# Designing a minibinder for an endonuclease domain-containing protein

Target, an endonuclease domain-containing protein: MIVPDIIKQAARDLRKNMTPAEKNLWEYIKSGKLEGKNFLKQKPIFMFEEDSGFPGYVIADFICLEYKLIIEIDGNIHYTPEVLELDLYKQEMLLEKGFTVLRFRNEEILNNIDKVLSKIAASFL

Starting binder: MSKRERILRFAEELEEALERVLRGEADVESLFRVFAKFIKESRKENFLALDVLRELYKRADDEDLEAVFKIVRSIIEYLKSQ

This is the structural model for those sequences.
Amino acid sequence: MIVPDIIKQAARDLRKNMTPAEKNLWEYIKSGKLEGKNFLKQKPIFMFEEDSGFPGYVIADFICLEYKLIIEIDGNIHYTPEVLELDLYKQEMLLEKGFTVLRFRNEEILNNIDKVLSKIAASFL
Amino acid sequence: MSKRERILRFAEELEEALERVLRGEADVESLFRVFAKFIKESRKENFLALDVLRELYKRADDEDLEAVFKIVRSIIEYLKSQ
């Protein structure tokens, strides 16, 4: 599958500019460190063929393909109703494609990493 | 309006908002509003804009405005080069 240039560029930029929370979590899950599971960073996921709109891709913060597990880290977000609707639609489509999505706040990663890791590991069961 | 015309308008609006923020004439939320407008106009098709907006909020939550501006500049540059 050919990933559009705009998607590839966005994924590269995000990988180059990881947040402290992203770096912290990555240190615990990289290289199979969490129960031998392989995670990828900032992975484009095809959602649908682009029709007359914009690219039909999602960029996951972290993903374990074996278990179809996506991990998303959120800041303090203030969505408009239209943005919230799109966010909910994204989660619905990921679920329909068989993904499990776990979402954590920045502070959970930075202040409660053990609890975060326990929740992630529990999803393997 | 064509996909390219929508993208070009978005790039122009984003560039204008960034310049205002850098001059101290607007806050960083004005950048987020440009993304929200673009998402509203795109309806249910623009997961990329949503994901980038998430990443901008994440970095703003860290008070890392330099990272926010760097990402926004990179997007503007890319979109205008297409």
């Amino acid at each position: 599958m050919i990933v559009p240039d705009i998607i590839k560029q966005a994924a590269r930029d995000l990988r180059k500019n990881m947040t402290p929370a992203e770096k912290n979590l990555w240190e615990y899950i990289k290289s199979g460190k969490l129960e031998g599971k392989n995670f990828l960073k900032q992975k484009p996921i095809f959602m649908f063929e682009e029709d007359s709109g914009f690219p039909g891709y999602v960029i996951a913060d972290f993903i374990c393909l074996e278990y179809k597990l996506i991990i998303e880290i959120d800041g303090n977000i203030h969505y408009t109703p239209e943005v919230l609707e799109l966010d909910l639609y994204k989660q619905e489509m990921l679920l329909e494609k068989g993904f499990t999505v776990l979402r954590f706040r920045n502070e959970e990663i930075l202040n409660n990493i053990d609890k975060v890791l326990s929740k992630i590991a529990a999803s393997f069961l | 309006m064509s996909k390219r015309e929508r993208i070009l308008r978005f790039a122009e609006e984003l560039e204008e908002a960034l310049e205002r923020v850098l001059r101290g004439e607007a806050d960083v939320e004005s950048l987020f509003r440009v993304f929200a407008k673009f998402i509203k106009e795109s309806r249910k098709e623009n997961f990329l804009a949503l994901d980038v907006l998430r990443e901008l909020y994440k970095r703003a939550d860290d008070e890392d405005l330099e990272a926010v501006f760097k990402i926004v500049r990179s997007i503007i540059e890319y979109l205008k080069s297409q």

Every structure and binding verdict here comes from a computed prediction rather than a measurement.

## Helices 1 to 3 and the loop before helix 3

Q: In the binder, Arg6 on helix 1 grazes target Ser52, and Phe38 on helix 2 rests on target Phe54. In what direction, if any, would Arg6→Tyr with Phe38→Gln move predicted binding?

A: It stays about where it is, and the starting design remains the incumbent. Neither new residue keeps a steady contact, which suggests that the Phe38 contact is dispensable.

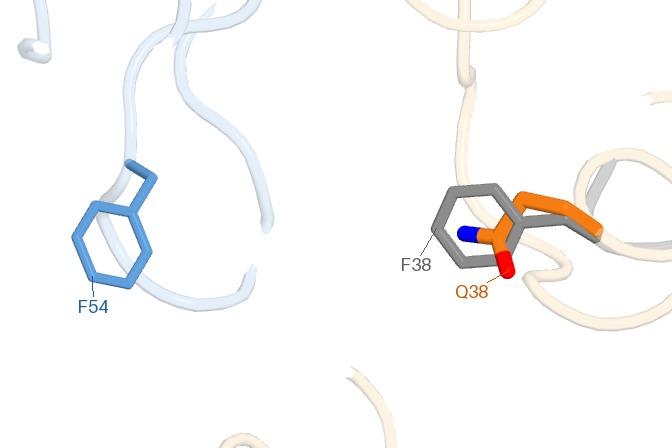
Phe38→Gln beside target Phe54, with the old side chain gray, the new one orange and the target blue. The close-ups each come from a single predicted structure, whose polar contacts are dashed; the discussion ignores those that don't recur across predictions.

Q: On binder helix 3, Leu48 touches target Ile6 and Ile7, while Glu55 touches target Leu14 near the target's acidic Glu22 and Asp61. What is the predicted binding outcome of Leu48→Phe with Glu55→Gln?

A: An improvement, and this candidate becomes the incumbent. Phe48 keeps both isoleucine contacts, adds target Ala10 and Phe54, and forms a backbone hydrogen bond with target Tyr57. Gln55 hydrogen-bonds to target Asp61. Fuller hydrophobic packing and relief of charge repulsion may both contribute.

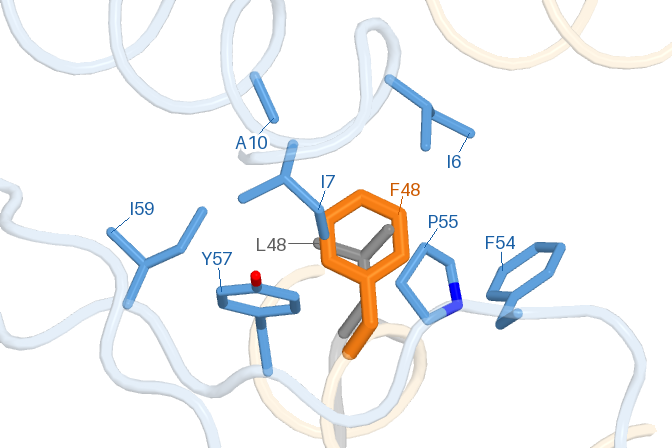
Leu48→Phe among target Ile6, Ile7, Ala10, Phe54 and Tyr57.

Q: Binder Ile7 lies against target Gly53 and Phe54, and Glu45, in the binder's loop, hydrogen-bonds to the backbone of target Asp51. Does Ile7→Val with Glu45→Arg weaken or strengthen the modelled association?

A: It does neither, so the incumbent stays. Val7 retains only target Gly53, while Arg45 reaches target Phe48, Leu86 and Tyr89. The gains and losses may offset each other.

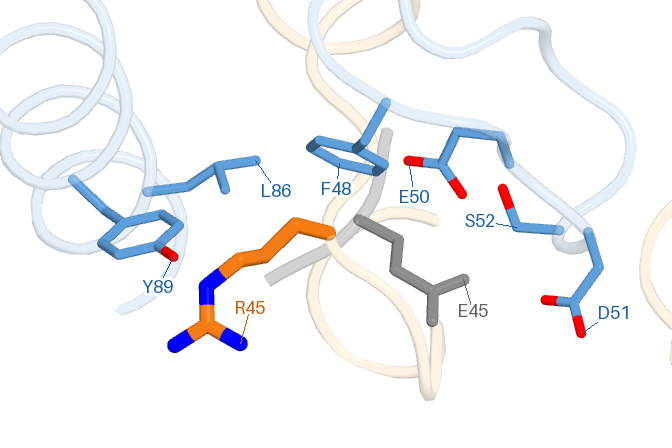
Glu45→Arg with target Phe48, Asp51, Leu86 and Tyr89.

Q: Binder Glu45 bonds to the backbone of target Asp51, and Ala67 on helix 4 skims target Asn17. Which way, if any, would Glu45→Leu with Ala67→Ser move predicted binding?

A: Sharply downward, and both are discarded. Leu45 makes a backbone hydrogen bond to target Glu50 and Ser67 settles against target Asn17, but binder Ile7, Phe10 and Ile39 each lose a contact. Since arginine is tolerated at 45, this loop position may prefer a polar side chain, though Ser67 could share the blame.

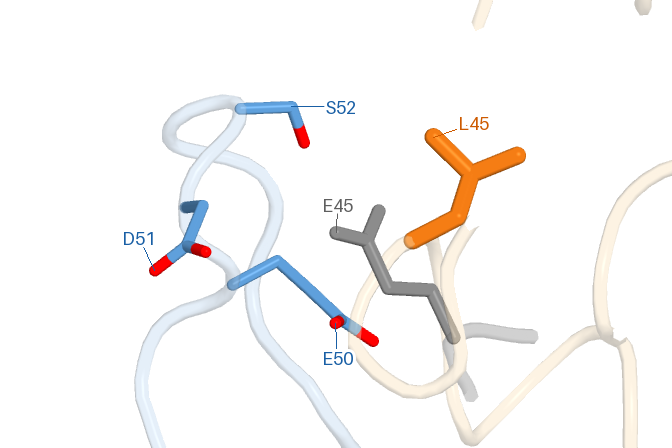
Glu45→Leu beside target Glu50, Asp51 and Ser52.

## Along helix 3

Q: Binder Phe38 touches target Phe54. Binder Asp51 touches target Val58, hydrogen-bonds to the backbone of target Ile59 and forms a salt bridge with target Lys90. What is the expected binding outcome of Phe38→Tyr with Asp51→Pro?

A: A reduction, so the incumbent holds. Tyr38 has no steady contact. Pro51 meets target Tyr57, Val58 and Ile59 but gives up both polar interactions. That loss, along with proline's tendency to disturb helices, is a plausible cause.

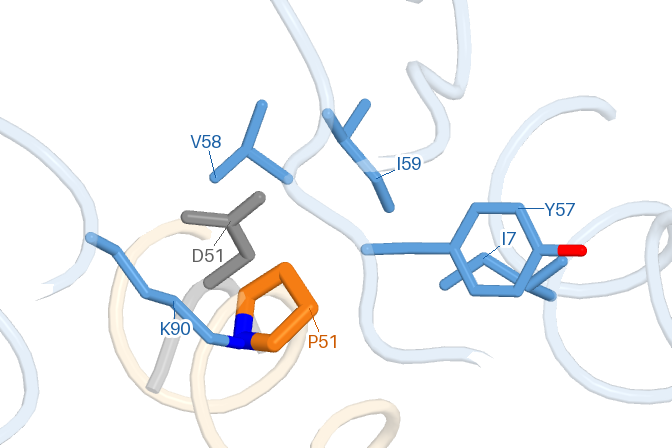
Asp51→Pro with target Tyr57, Val58, Ile59 and Lys90.

Q: Binder Lys44 leans on target Tyr89, and binder Phe47 nestles among target Met47, Phe48, Val58, Leu86, Tyr89, Lys90 and Met93. Does Lys44→Leu with Phe47→Lys weaken or strengthen the predicted association?

A: It weakens it greatly, and neither is kept. Leu44 still touches target Tyr89. Lys47 gains a salt bridge with target Glu50 but covers less of the patch. Placing a charge on this largely hydrophobic surface is probably costly.

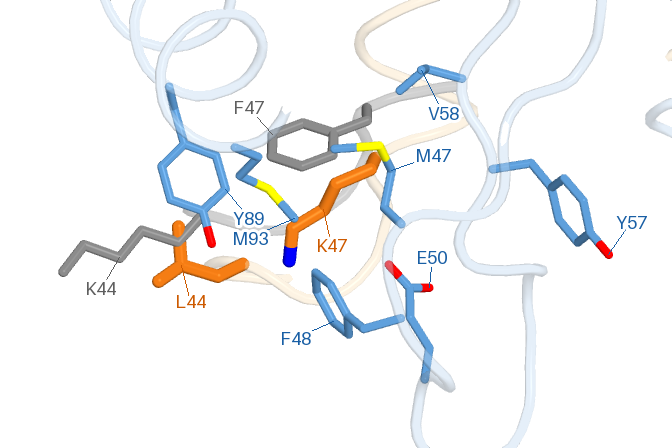
Phe47→Lys and Lys44→Leu with target Phe48, Glu50, Val58 and Tyr89.

Q: Binder Phe48 covers target Ile6, Ile7, Ala10 and Phe54. Binder Asp61 touches target Gly75 and Asn76 and hydrogen-bonds to target Asn106. In what direction, if any, would Phe48→Glu with Asp61→Glu move computed binding?

A: Downward, leaving the incumbent in place. The binder shifts on the target, and Glu48 retains only target Ile7. Glu61 bonds to the backbone of target Asn76. The likelier culprit is the acid at 48, a poor match for a nonpolar patch.

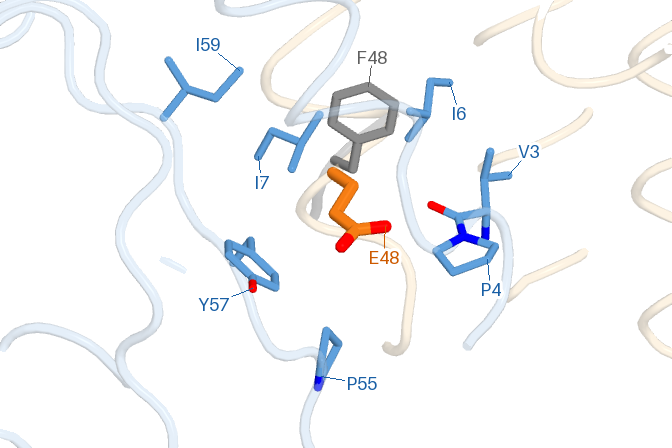
Phe48→Glu near target Val3, Ile6, Ile7 and Tyr57.

Q: Binder Asp51 pairs with target Lys90, binder Tyr57 lies along target Ile77, His78 and Tyr79, and binder Asp61 meets target Gly75, Asn76 and Asn106. What is the predicted binding outcome of Asp51→Glu, Tyr57→Gln and Asp61→Glu together?

A: An improvement, and all three enter the incumbent. Glu51 keeps the salt bridge and lies against target Val58 and Ile59. Gln57 touches only target Ile77, and Glu61 bonds to the backbone of target Asn76. Binder Arg54 and Arg59 also gain hydrogen bonds to the target's backbone. The longer acids may seat helix 3 better, but no single mutation can be credited.

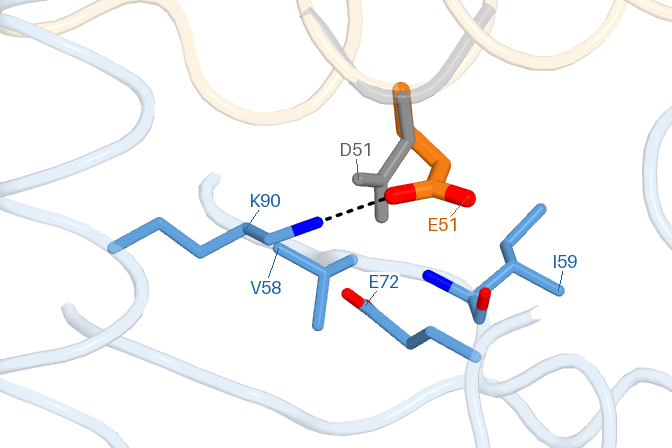
Asp51→Glu with target Val58, Ile59, Glu72 and Lys90.

Q: Binder Val52 has no steady contact, and Leu79 on helix 4 touches target Phe54. Does Val52→Phe with Leu79→Ala weaken or strengthen the modelled association?

A: It strengthens it, and both are carried forward. Phe52 reaches target Ala10 and Ile59, while Ala79 still touches target Phe54. Binder Phe48 trades its contacts with target Ala10 and Tyr57 for target Pro55 and Glu50. The new ring plausibly fills hydrophobic space that valine cannot reach.

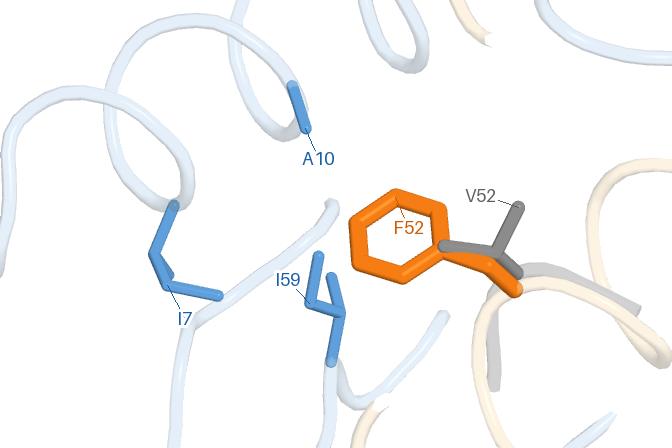
Val52→Phe with target Ile7, Ala10 and Ile59.

## Helix 1 and the edges of the interface

Q: Binder Lys3 lies along target Asp51, Ser52 and Gly53, forming a salt bridge with the aspartate, and binder Lys44 touches target Tyr89. Which way, if any, would Lys3→Arg with Lys44→Gly move predicted binding?

A: Neither way to speak of, and the incumbent is unchanged. Arg3 touches the same residues without the salt bridge, and Gly44 only brushes target Leu86 and Tyr89. Neither lysine appears essential.

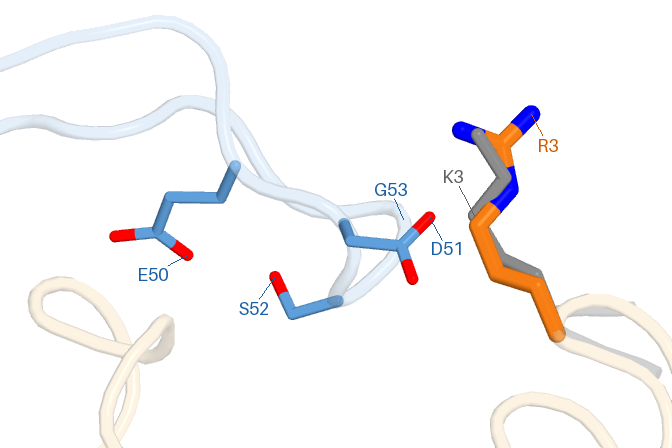
Lys3→Arg beside target Asp51, Ser52 and Gly53.

Q: Binder Asp62 on helix 3 touches target Pro20, and the binder's terminal Gln82 grazes target Gly53. What is the computed binding outcome of Asp62→Glu with Gln82→Asn?

A: No meaningful shift, so neither is adopted. Glu62 adds target Thr19, and Asn82 has no steady contact. These conservative, peripheral swaps probably change too little to matter.

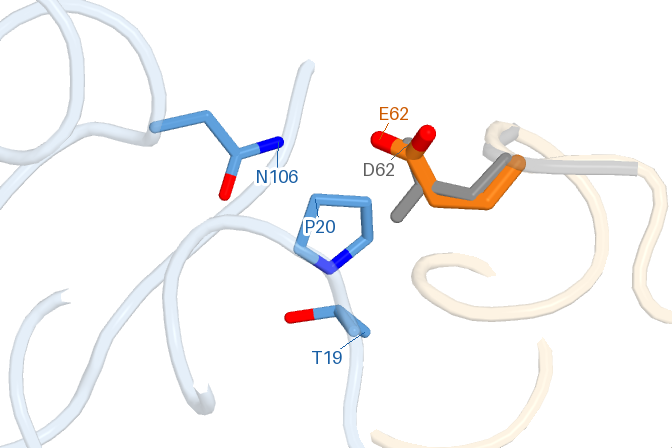
Asp62→Glu with target Thr19, Pro20 and Asn106.

Q: Binder Phe10 on helix 1 rests on target Phe54, and binder Lys44 on target Tyr89. Does Phe10→Gln with Lys44→Ile weaken or strengthen the predicted association?

A: It weakens it severely, and the candidate is dropped. Neither new residue holds a contact, and binder Lys3 loses its packing against target Asp51, Ser52 and Gly53. Since glycine is tolerated at 44, losing the Phe10 ring is a reasonable suspect, although a branched isoleucine could also distort the loop.

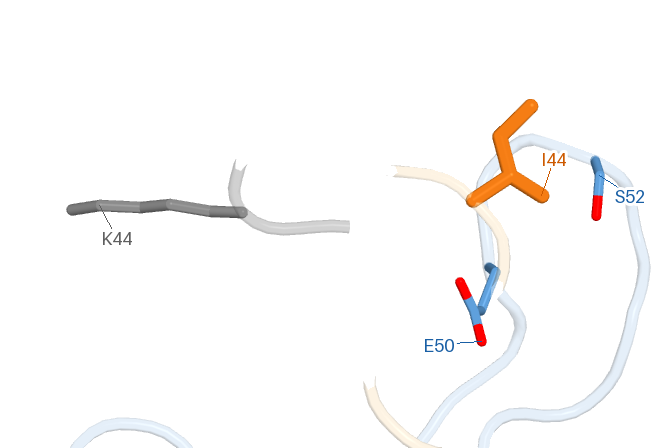
Lys44→Ile near target Glu50 and Ser52, with the old binder laid onto the new pose.

## Helix 3 and its neighbouring helices

Q: Binder Arg59 bonds to the backbones of target Leu14 and Asn17 and pairs with target Glu22. Binder Glu61 touches target Gly75 and hydrogen-bonds to target Asn76. In what direction, if any, would Arg59→Ile with Glu61→Phe move expected binding?

A: Steeply downward, so the incumbent stands. Ile59 only skims target Leu14, and Phe61 simply rests on target Asn76. Nonpolar side chains cannot replace the hydrogen bonds or the salt bridge, which likely explains the fall.

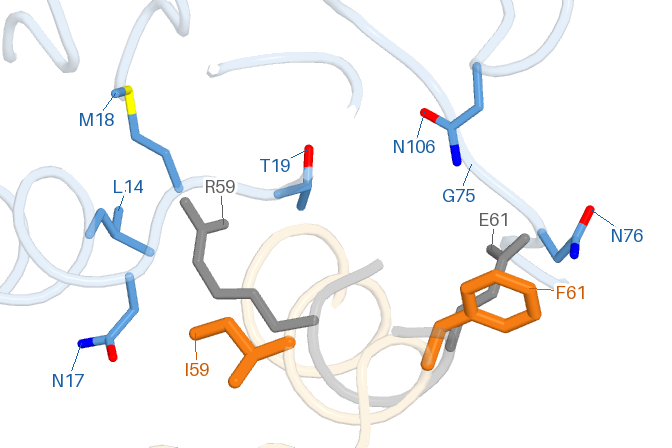
Arg59→Ile and Glu61→Phe with target Leu14, Asn17, Gly75 and Asn76.

Q: Binder Phe47 contacts target Met47, Phe48, Leu86, Tyr89, Lys90 and Met93, and binder Leu53 touches target Val83. What is the predicted binding outcome of Phe47→Val with Leu53→Gln?

A: An improvement, making this candidate the incumbent. Val47 keeps only target Phe48 and a backbone hydrogen bond to target Glu50, and Gln53 hardly reaches target Val83. The contacts do not explain the gain, but position 47 evidently does not require a large ring.

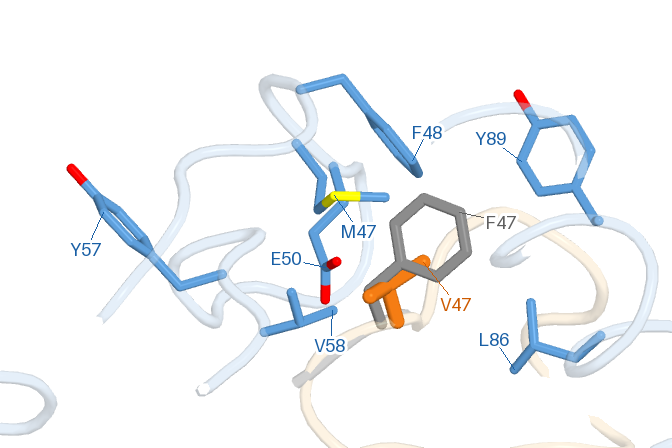
Phe47→Val with target Met47, Phe48, Glu50, Leu86 and Tyr89.

Q: Binder Leu50 sits against target Leu86, Asp87 and Lys90. On binder helix 4, Ile75 touches target Phe54, and Tyr78 covers target Ile6, Phe54 and Pro55. Do Leu50→Thr, Ile75→Val and Tyr78→Thr together weaken or strengthen the modelled association?

A: They weaken it greatly, and none is kept. Thr50 and Val75 make only glancing contacts, and Thr78 retains just target Ile6. Shrinking all three probably strips away too much hydrophobic packing.

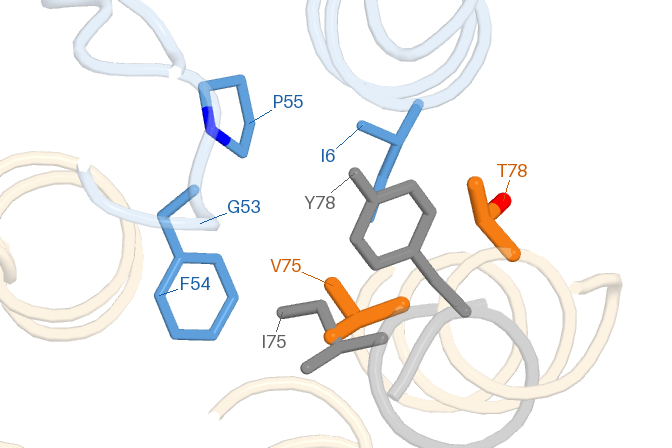
Tyr78→Thr and Ile75→Val with target Ile6, Phe54 and Pro55.

Q: Binder Glu51 touches target Val58, bonds to the backbone of target Ile59 and pairs with target Lys90, while binder Ser74 grazes target Ile6. Which way, if any, would Glu51→Tyr with Ser74→Ala move predicted binding?

A: Far downward, and the incumbent remains. Tyr51 touches target Leu14 and Ile59 and hydrogen-bonds to target Gln42, but the salt bridge and backbone bond are gone. Ala74 grazes the same residue as before, so the missing acid is the likelier cause.

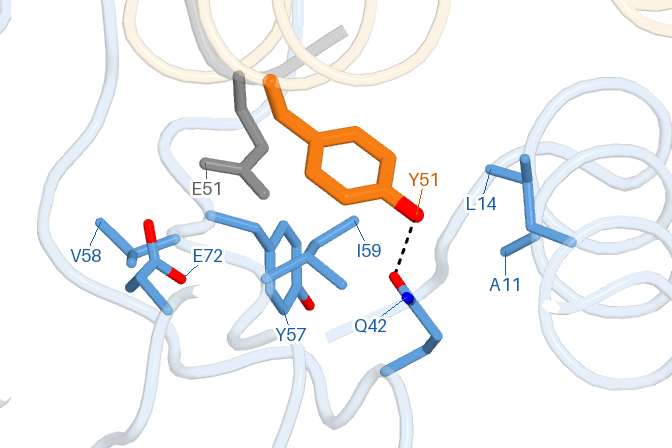
Glu51→Tyr with target Leu14, Gln42, Val58 and Ile59.

Q: Binder Leu50 meets target Leu86, Asp87 and Lys90, binder Glu51 pairs with that lysine, and binder Glu61 bonds to the backbone of target Asn76. What is the expected binding outcome of Leu50→Ile, Glu51→Val and Glu61→Met?

A: A large reduction, and the candidate is set aside. Its placement on the target is too uncertain for contacts to be read. The result is at least consistent with the other candidates that remove the acid at 51.

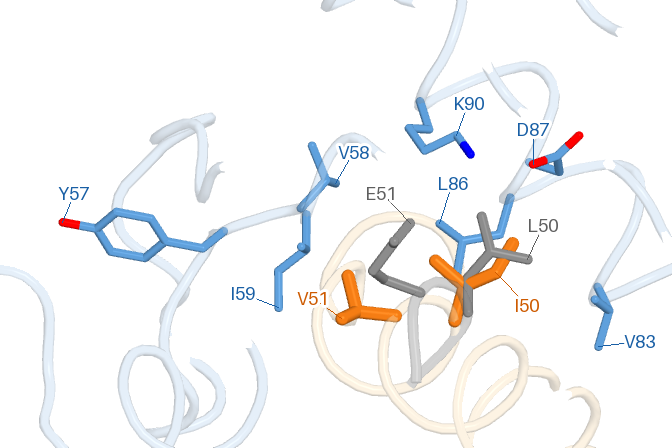
Glu51→Val and Leu50→Ile with target Val58, Ile59, Leu86 and Lys90.

Q: Binder Lys3 pairs with target Asp51 and touches target Ser52 and Gly53, while Asp64, in a binder loop, brushes target Asn17. Does Lys3→Glu with Asp64→Asn weaken or strengthen the predicted association?

A: It does neither, and the incumbent is retained. Glu3 puts a like charge beside target Asp51, and binder Arg6 also loses its salt bridge there, while Asn64 hydrogen-bonds to target Asn17. Either these outlying salt bridges matter little or the new bond compensates.

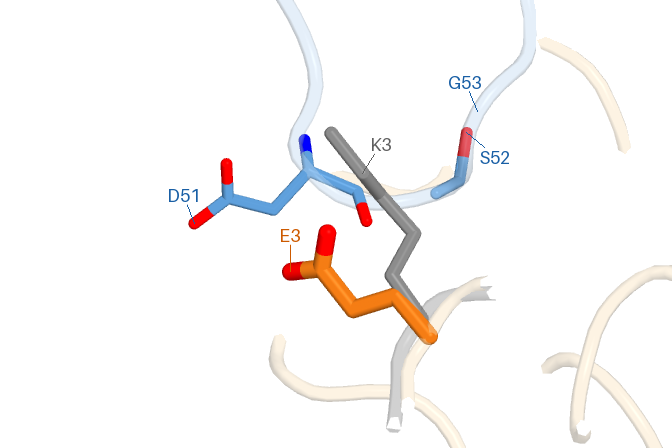
Lys3→Glu beside target Asp51, Ser52 and Gly53.

## The whole interface

The best design carries Phe47→Val, Leu48→Phe, Asp51→Glu, Val52→Phe, Leu53→Gln, Glu55→Gln, Tyr57→Gln, Asp61→Glu and Leu79→Ala. It is predicted to bind far better than the starting design, with a confidently modelled interface.

Final binder: MSKRERILRFAEELEEALERVLRGEADVESLFRVFAKFIKESRKENVFALEFQRQLQKRAEDEDLEAVFKIVRSIIEYAKSQ

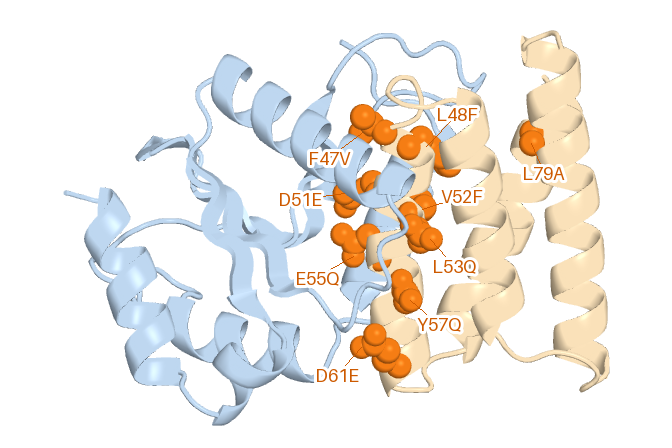
The final complex, with the target pale blue, the binder pale orange and the side chains that differ from the start as orange spheres.

The predictions favor a binder whose helix 3 carries the interface, though each positional preference is inferred from mutations made in combination. On the hydrophobic side, they favor phenylalanines at binder positions 48 and 52, against target Ile6, Ile7, Ala10 and Ile59. They also favor keeping binder Leu50 against target Leu86, and bulky binder Phe10, Ile75 and Tyr78 around target Phe54. Valine suffices at 47.

On the polar side, they favor an acid at binder position 51 facing target Lys90, a neutral glutamine at 55 beside target Asp61, and a hydrogen-bonding side chain at 61 near target Asn76. Binder Arg54, Lys58 and Arg59 complement target Glu22, Asp61, Glu72 and Asp74, although 54 and 58 are untested.

The predictions disfavor charge at binder positions 47 and 48, losing the acid at 51, nonpolar replacements at 45, 59 and 61, and trimming the large side chains at 10, 50, 75 and 78. Binder positions 3, 6, 62, 64 and 82 appear more forgiving.